# Fitting a minibinder to a Weissella capsid protein

How do you cover a surface that is both greasy and charged? Our site, on a capsid protein from Weissella, mixes aromatic rings and small alanines with acidic side chains. Burying nonpolar surface is generally favorable, but a polar group stripped of its water needs a new partner, and a binder has to balance the two.

Here is the target, possibly a single domain of the protein: MNNDNFLEQLQRSLNNNLELPLQVKRTFLTDEPSIALFPVPGGGVTTEYWDGTKDMDYMWQLMVQVNSAEQAATAMWAIYGYLADDELEVNSSDGSYIFNSMQIQQPTLEGEKNGMIVWSISGTAKLTIENTEE

And here is our starting minibinder, 66 residues long: NDDDDGFSPEQVLEMIIELEEQIIEVVEENPGDLNDPSVKEEIKGLMFQISKAVKKYIKLVRKAKQ

Predicted complex (target, then binder):
């Protein structure tokens, strides 16, 4: 099942609901200040039902790479607080999944890269994929 | 008496702000040293504390809305 819609909706949710120093991009880190959001291995179908409906884990990581310690910390805690709320919804725009919940780990300082401070958050979205039309 | 059993949402938010300031201070006091394991460990301890405080804040705000 294609989960590109979920990551796009997560990106949009963060960009639309938070005042971040940089916009979240669905990419990997480069040598420039950025906030990157990307999928990571370890997810997949967790339960398959008789009607073809599937529950799945979608694993993702977000990394903040900026020159300012204040900007880095502020962005990470805004993102963490937004995503840690049990009332969080990251709903699909095209019906390709149902959002159930988000499991999120505390932010981690990864270190420095090219004079920039690098933080990460890892999360797992619990999704349901309905059997389409057939 | 009845007034506590713990911290108010406002008190927890103040603790979060103070912890965030401590994290920023550690980062700013160690330029070029953030890859050092001892610096990372100090920050990890602060991250653990602030993560717990953020989760507590969310629960307190939700409880107050009941």
């Amino acid at each position: 099942m294609n989960n590109d819609n979920f990551l796009e909706q997560l990106q949009r949710s963060l960009n639309n609901n938070l005042e971040l120093p940089l916009q979240v991009k669905r990419t990997f880190l480069t040598d420039e200040p950025s906030i990157a959001l990307f999928p990571v291995p370890g997810g997949g179908v967790t339960t398959e039902y008789w009607d073809g409906t599937k529950d799945m884990d979608y694993m993702w990581q977000l990394m903040v790479q900026v020159n300012s310690a204040e900007q880095a910390a502020t962005a990470m805690w805004a993102i963490y607080g937004y995503l840690a709320d049990d009332e969080l919804e990251v709903n699909s725009s095209d019906g390709s999944y149902i959002f159930n919940s988000m499991q999120i780990q505390q932010p981690t300082l990864e270190g420095e890269k090219n004079g920039m401070i690098v933080w990460s958050i890892s999360g797992t979205a619990k999704l349901t994929i309905e059997n389409t039309e057939e | 008496n009845d007034d506590d059993d713990g911290f108010s949402p406002e008190q927890v938010l103040e603790m979060i702000i103070e912890l965030e300031e401590q994290i920023i201070e550690v980062v700013e006091e160690n330029p070029g040293d953030l890859n050092d394991p001892s610096v990372k460990e100090e920050i990890k301890g602060l991250m653990f504390q602030i993560s717990k405080a953020v989760k507590k804040y969310i629960k307190l705000v939700r409880k107050a809305k009941q």

All the structures and outcomes that follow are computed predictions, with nothing measured. The starting design has no reliable modelled placement on the target. We compare each variant with its parent, the best design up to that point.

## I50M + R62K

We begin with I50M + R62K, both in the binder's second helix, and the predicted effect is positive. A defined complex appears, in which Met50 lies against the target's Trp77, while Lys62 forms salt bridges with target Asp85 and Asp86 and touches Glu87. Flexible methionine suits an aromatic face, and lysine suits an acidic loop. But arginine is positive too, and we cannot divide the credit. This variant becomes the parent.

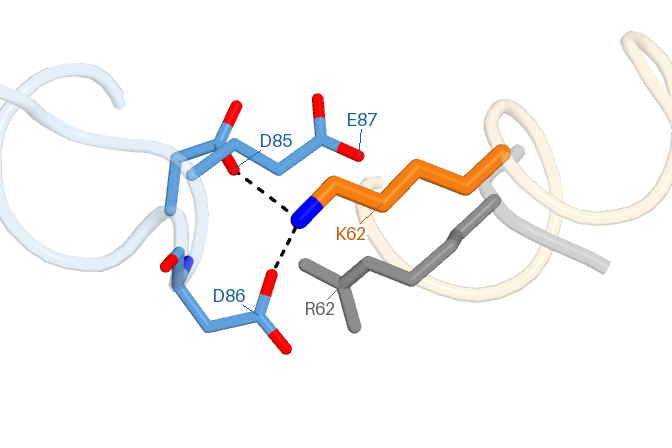
R62K beside target Asp85, Asp86 and Glu87, with the old side chain gray, the new one orange and target residues blue. Throughout, dashed lines are the polar contacts of just the one model drawn; some don't hold up in repeat predictions, and the text doesn't count them.

## E20G

E20G, in the first helix, is predicted to weaken binding. The parent's Glu20 hydrogen-bonds to target Thr74, including its backbone, whereas glycine makes no lasting contact. Binder Ile23 also loses target Trp77, and binder Ile58 loses Ala84. Removing the side chain probably costs both local support and helix stability, so we keep the parent.

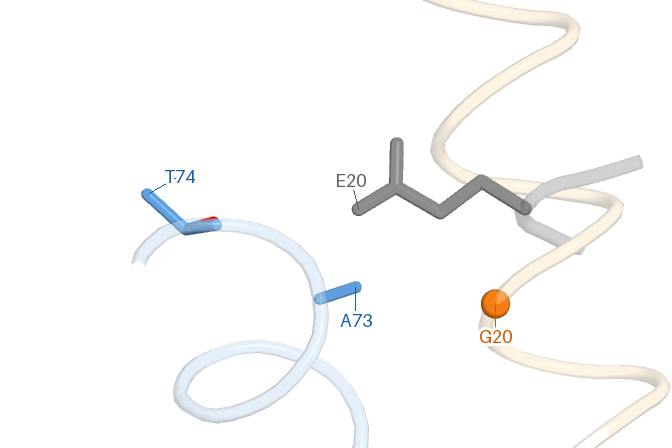
E20G near target Ala73 and Thr74.

## E28Q + V54L

With one replacement in each helix, E28Q + V54L is a poorer predicted binder and is set aside. Gln28 meets target Ala69 just as glutamate does, and Leu54 keeps valine's contacts with target Trp77 and Tyr80. Charge or shape may matter, but the contacts do not explain the decline.

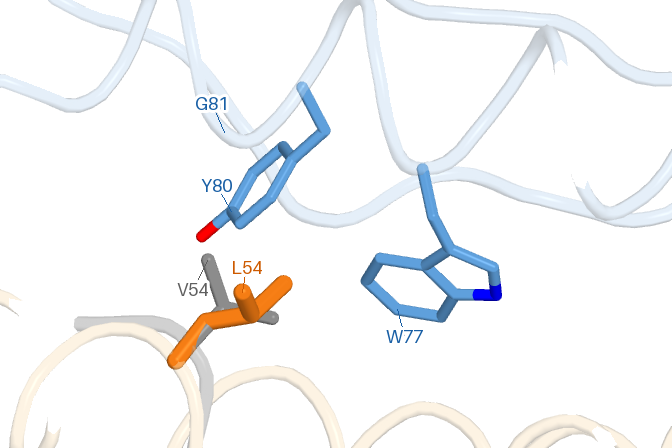
V54L with target Trp77, Tyr80 and Gly81.

## D33A + L34Y

Now take D33A + L34Y, in the loop between the binder's helices. Predicted binding is far weaker. In the parent, Asp33 only grazes target Glu112, but Leu34 nestles among Leu109, Gly111, Glu112 and Ile117 on the target's strands, with a backbone hydrogen bond to Glu112. The variant has no dependable placement. Tyrosine may be too bulky here, or the loop may need aspartate to hold its shape. The parent stays.

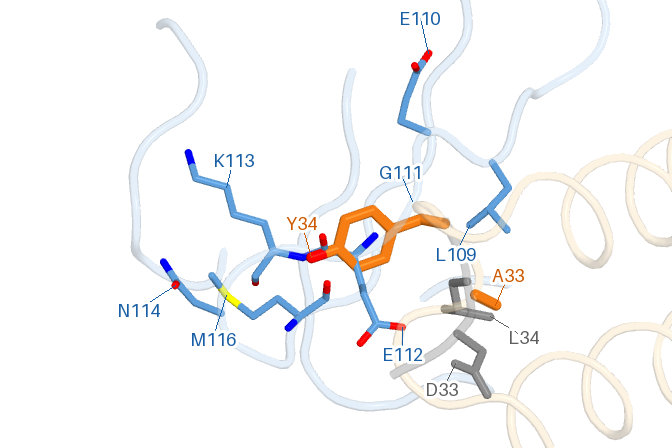
D33A + L34Y laid onto the parent's pose, near target residues including Leu109, Gly111 and Glu112.

## E20H + I23T

E20H + I23T, both in the first helix, leaves predicted binding about the same. His20 still hydrogen-bonds to target Thr74 and rests against it and Ala73. The smaller Thr23 retains target Trp119 but gives up Trp77. Elsewhere, binder Lys62 gains a salt bridge to target Glu87, and binder Ile24 loses Ala73. Gains and losses may cancel, and neither replacement is kept.

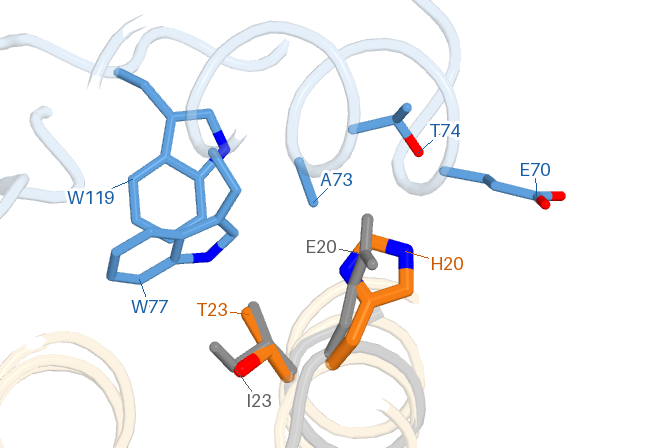
E20H + I23T among target Glu70, Ala73, Thr74, Trp77 and Trp119.

## F48S + V54I

On the second helix, F48S + V54I ranks about level with the parent, which we retain. Phe48 lies against target Gln106, which serine hardly reaches. Ile54 keeps valine's target partners, Trp77 and Tyr80, while binder Ser51 loses Trp77. The ring at position 48 looks dispensable, unless isoleucine is making up for it.

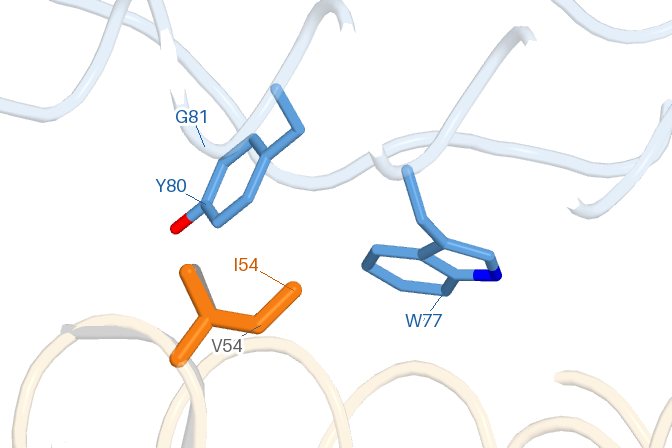
V54I beside target Trp77, Tyr80 and Gly81.

## P31R

The loop replacement P31R ranks far higher. Proline merely brushes target Glu112. Arginine lies against target Ile117 and hydrogen-bonds to the backbone of Asn67 and Gly115. Nearby, binder Asp33 gains a backbone hydrogen bond to Glu112, and binder Leu34 gives up Ile117.

Here we can credit a single replacement. Arginine is long and tipped with hydrogen-bond donors suited to backbone carbonyls, so it plausibly fastens the binder to these target loops. This is our new parent.

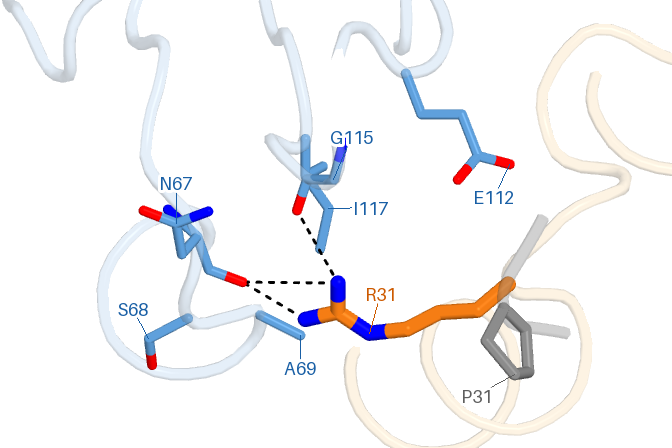
P31R with target Asn67, Ser68, Ala69, Glu112, Gly115 and Ile117.

## I24P + F48L

For I24P + F48L, the predicted effect is negative. Pro24 keeps isoleucine's contacts with target Ala69, Glu70 and Ala73, and Leu48 still meets target Gln106. However, binder Glu20 loses its hydrogen bonds to Thr74, even as binder Val27 gains Trp119. Proline lacks the amide hydrogen that a helix relies on, so it may distort the first helix, though Leu48 could also contribute. We keep the parent.

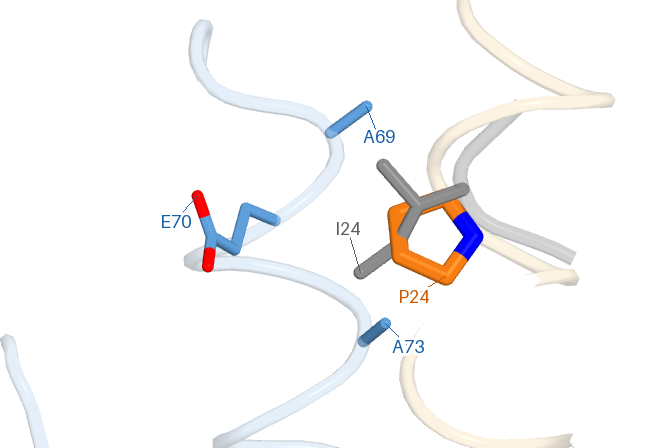
I24P facing target Ala69, Glu70 and Ala73.

## L34M + S51D

L34M + S51D is a far poorer predicted binder. The parent's Leu34 sits against target Leu109, Gly111 and Glu112, and its Ser51, on the second helix, against Trp77 and Tyr80. The variant cannot be placed with any certainty. Pressing a carboxylate against aromatic rings could be costly, and methionine may fit the strands less well than branched leucine. Either could be responsible, and both are dropped.

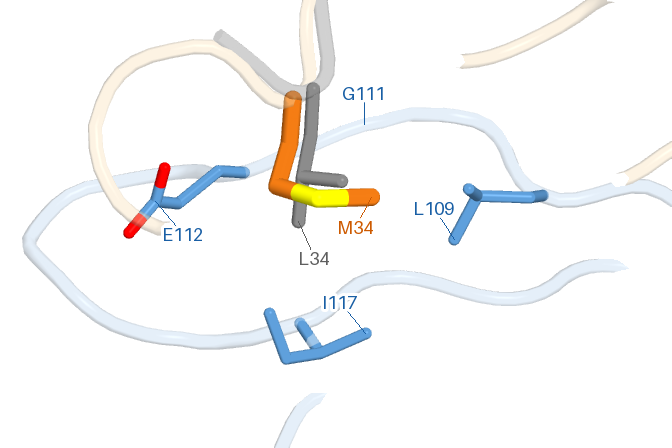
L34M with target Leu109, Gly111, Glu112 and Ile117.

## I24T + R31A

With I24T + R31A, predicted binding is much weaker. Ala31 scarcely reaches target Glu112 and lacks arginine's links to Asn67, Gly115 and Ile117. Thr24 holds target Ala69 and Glu70 but loses Ala73, and binder Ser51 loses Trp77. Given what P31R does alone, the missing arginine is the likely main cause, although threonine may add to it. The parent stands.

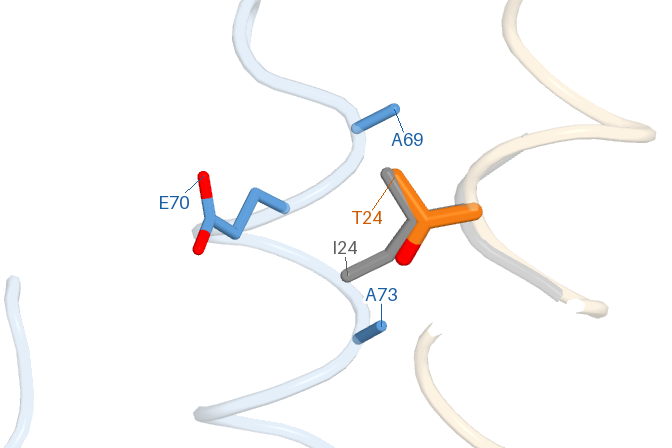
I24T next to target Ala69, Glu70 and Ala73.

## K40A + F48D

K40A + F48D, both in the second helix, is predicted to strengthen binding. Lys40's hydrogen bond to the backbone of target Glu110 disappears, leaving alanine just skimming Leu109, and binder Leu34 loses Leu109. In exchange, Asp48 hydrogen-bonds to target Gln106, where phenylalanine only packs, and binder Ser51 now touches and hydrogen-bonds to Gln106 too. That amide may be better served by polar partners, and alanine may steady the helix. Both replacements go forward.

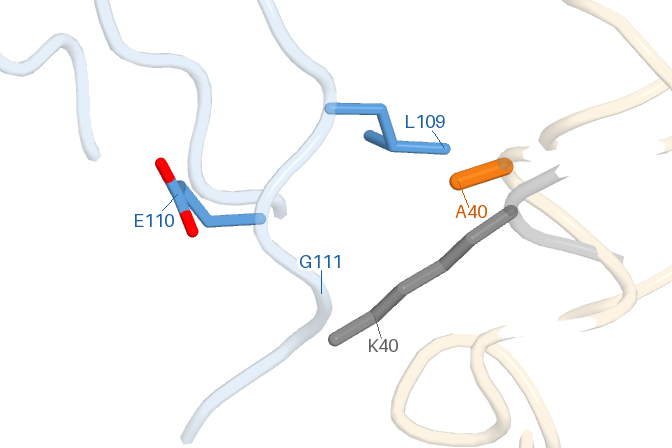
K40A near target Leu109, Glu110 and Gly111.

## E20L + M47S

Next, E20L + M47S is a better predicted binder and becomes the parent. Leu20 trades glutamate's hydrogen bonds to target Thr74 for packing against Ala73 and Thr74, whose methyl groups suit a nonpolar neighbor. On the second helix, Ser47 keeps target Trp77 but lacks methionine's reach to Pro107 and Trp119.

Other contacts shift as well. Binder Arg31 gains a salt bridge to target Glu112, binder Asp33 and Leu34 lose their backbone hydrogen bonds to it, and binder Ile24 loses Ala73. The gain could come from either replacement, perhaps through this resettling.

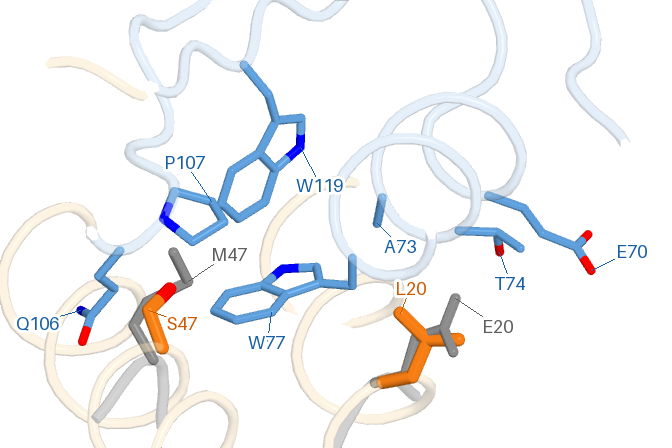
E20L + M47S among target residues including Ala73, Thr74, Trp77, Pro107 and Trp119.

## L20Y + L34Y

L20Y + L34Y ranks far lower and is discarded. In the parent, Leu20 covers target Ala73 and Thr74, and Leu34 covers Gly111 and Glu112. With the tyrosines, no convincing complex emerges. Both variants carrying Tyr34 behave this way, which suggests crowding at the loop, but neither tests it alone.

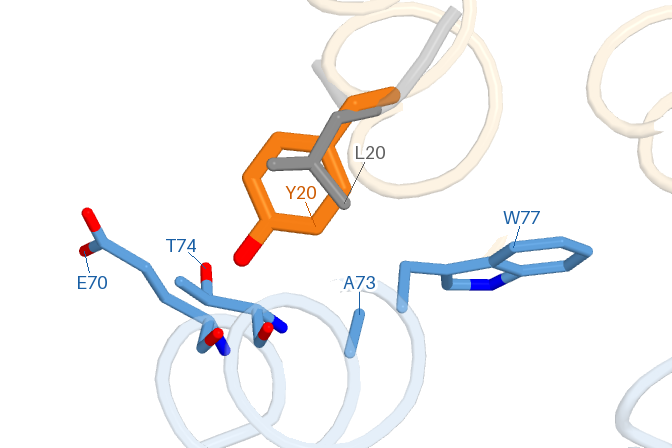
L20Y superimposed on the parent's pose, with target Glu70, Ala73, Thr74 and Trp77.

## D48N

The predicted effect of D48N is essentially neutral. On the binder's second helix, asparagine hydrogen-bonds to target Gln106 just as aspartate does. The two are similar in size and both accept hydrogen bonds, so the negative charge appears unnecessary. We stay with Asp48.

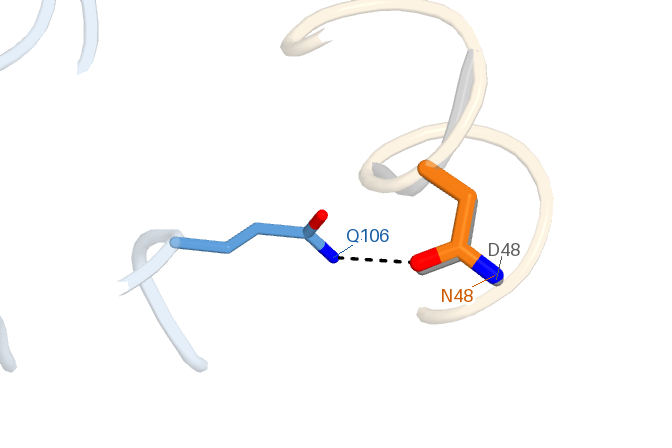
D48N beside target Gln106.

## E28W + I58A

Predicted binding is weaker for E28W + I58A. Despite its size, Trp28 makes only glancing contact with target Ala69, where glutamate packs. On the second helix, Ala58 loses isoleucine's hold on target Ala84 and Asp85, and binder Lys62 loses its salt bridge to Asp85. Isoleucine may support that neighboring charge pair, though either replacement could account for the decline. Neither is kept.

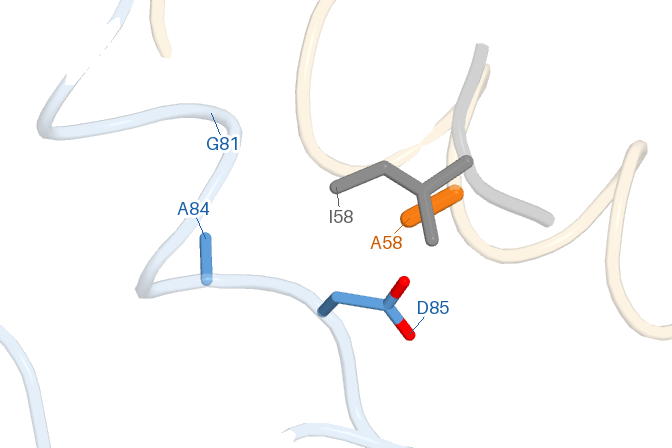
I58A with target Gly81, Ala84 and Asp85.

## I24F + N35D

I24F + N35D makes no appreciable difference to predicted binding. Phe24 meets target Ala69 and Glu70, like the parent's isoleucine, while Asp35 in the loop loses asparagine's faint contact with target Glu110. Binder Leu20 gains Trp77, and binder Glu28 loses Ala69. The larger ring seems to be accommodated without net benefit, and the parent remains.

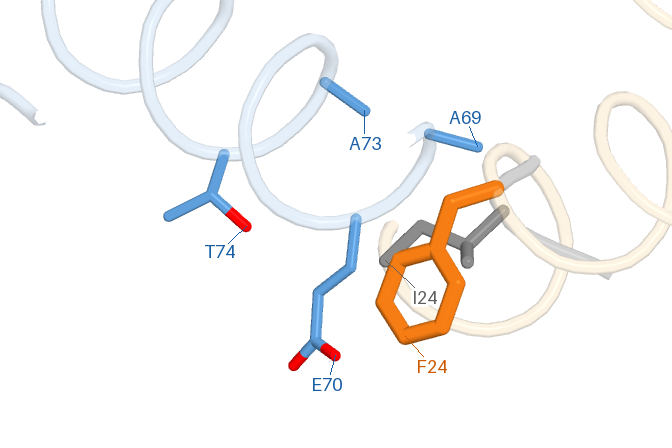
I24F near target Ala69, Glu70, Ala73 and Thr74.

## What this target wants

The best design overall is the one reached with E20L + M47S. Relative to the start it carries E20L + P31R + K40A + M47S + F48D + I50M + R62K, and it is a far better predicted binder, with a confidently modelled interface.

Here is its sequence: NDDDDGFSPEQVLEMIIELLEQIIEVVEENRGDLNDPSVAEEIKGLSDQMSKAVKKYIKLVKKAKQ

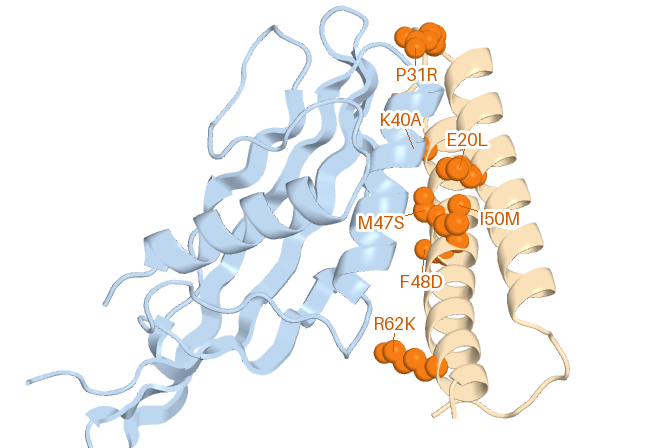
The whole final complex, with the target pale blue, the binder pale orange and side chains that differ from the start as orange spheres.

So what do the predictions favor? The clearest answer is arginine at binder position 31, reaching the target backbone at Asn67 and Gly115 and pairing with Glu112. Beside it, they favor keeping Leu34 against target Gly111 and Glu112. Every variant that changes this leucine loses its modelled placement, although each carries a second replacement.

Along the binder's first helix, they favor a side chain at 20 that reaches target Thr74, with leucine in the best design. Nonpolar residues at 23, 24 and 27 cover target Trp119, Ala69, Glu70 and Ile117.

Along the second helix, the favored chemistry follows the surface opposite. Met50, Val54 and the small serines at 47 and 51 cover the aromatic patch of target Trp77 and Tyr80. Aspartate or asparagine at 48 hydrogen-bonds to target Gln106, Ile58 rests on target Ala84 and Asp85, and Lys62 pairs with the target's acidic loop.

The predictions argue against glycine at binder position 20. With less certainty, because these replacements come in pairs, they also discourage proline at 24, alanine at 31 or 58, tyrosine or methionine at 34, and aspartate at 51.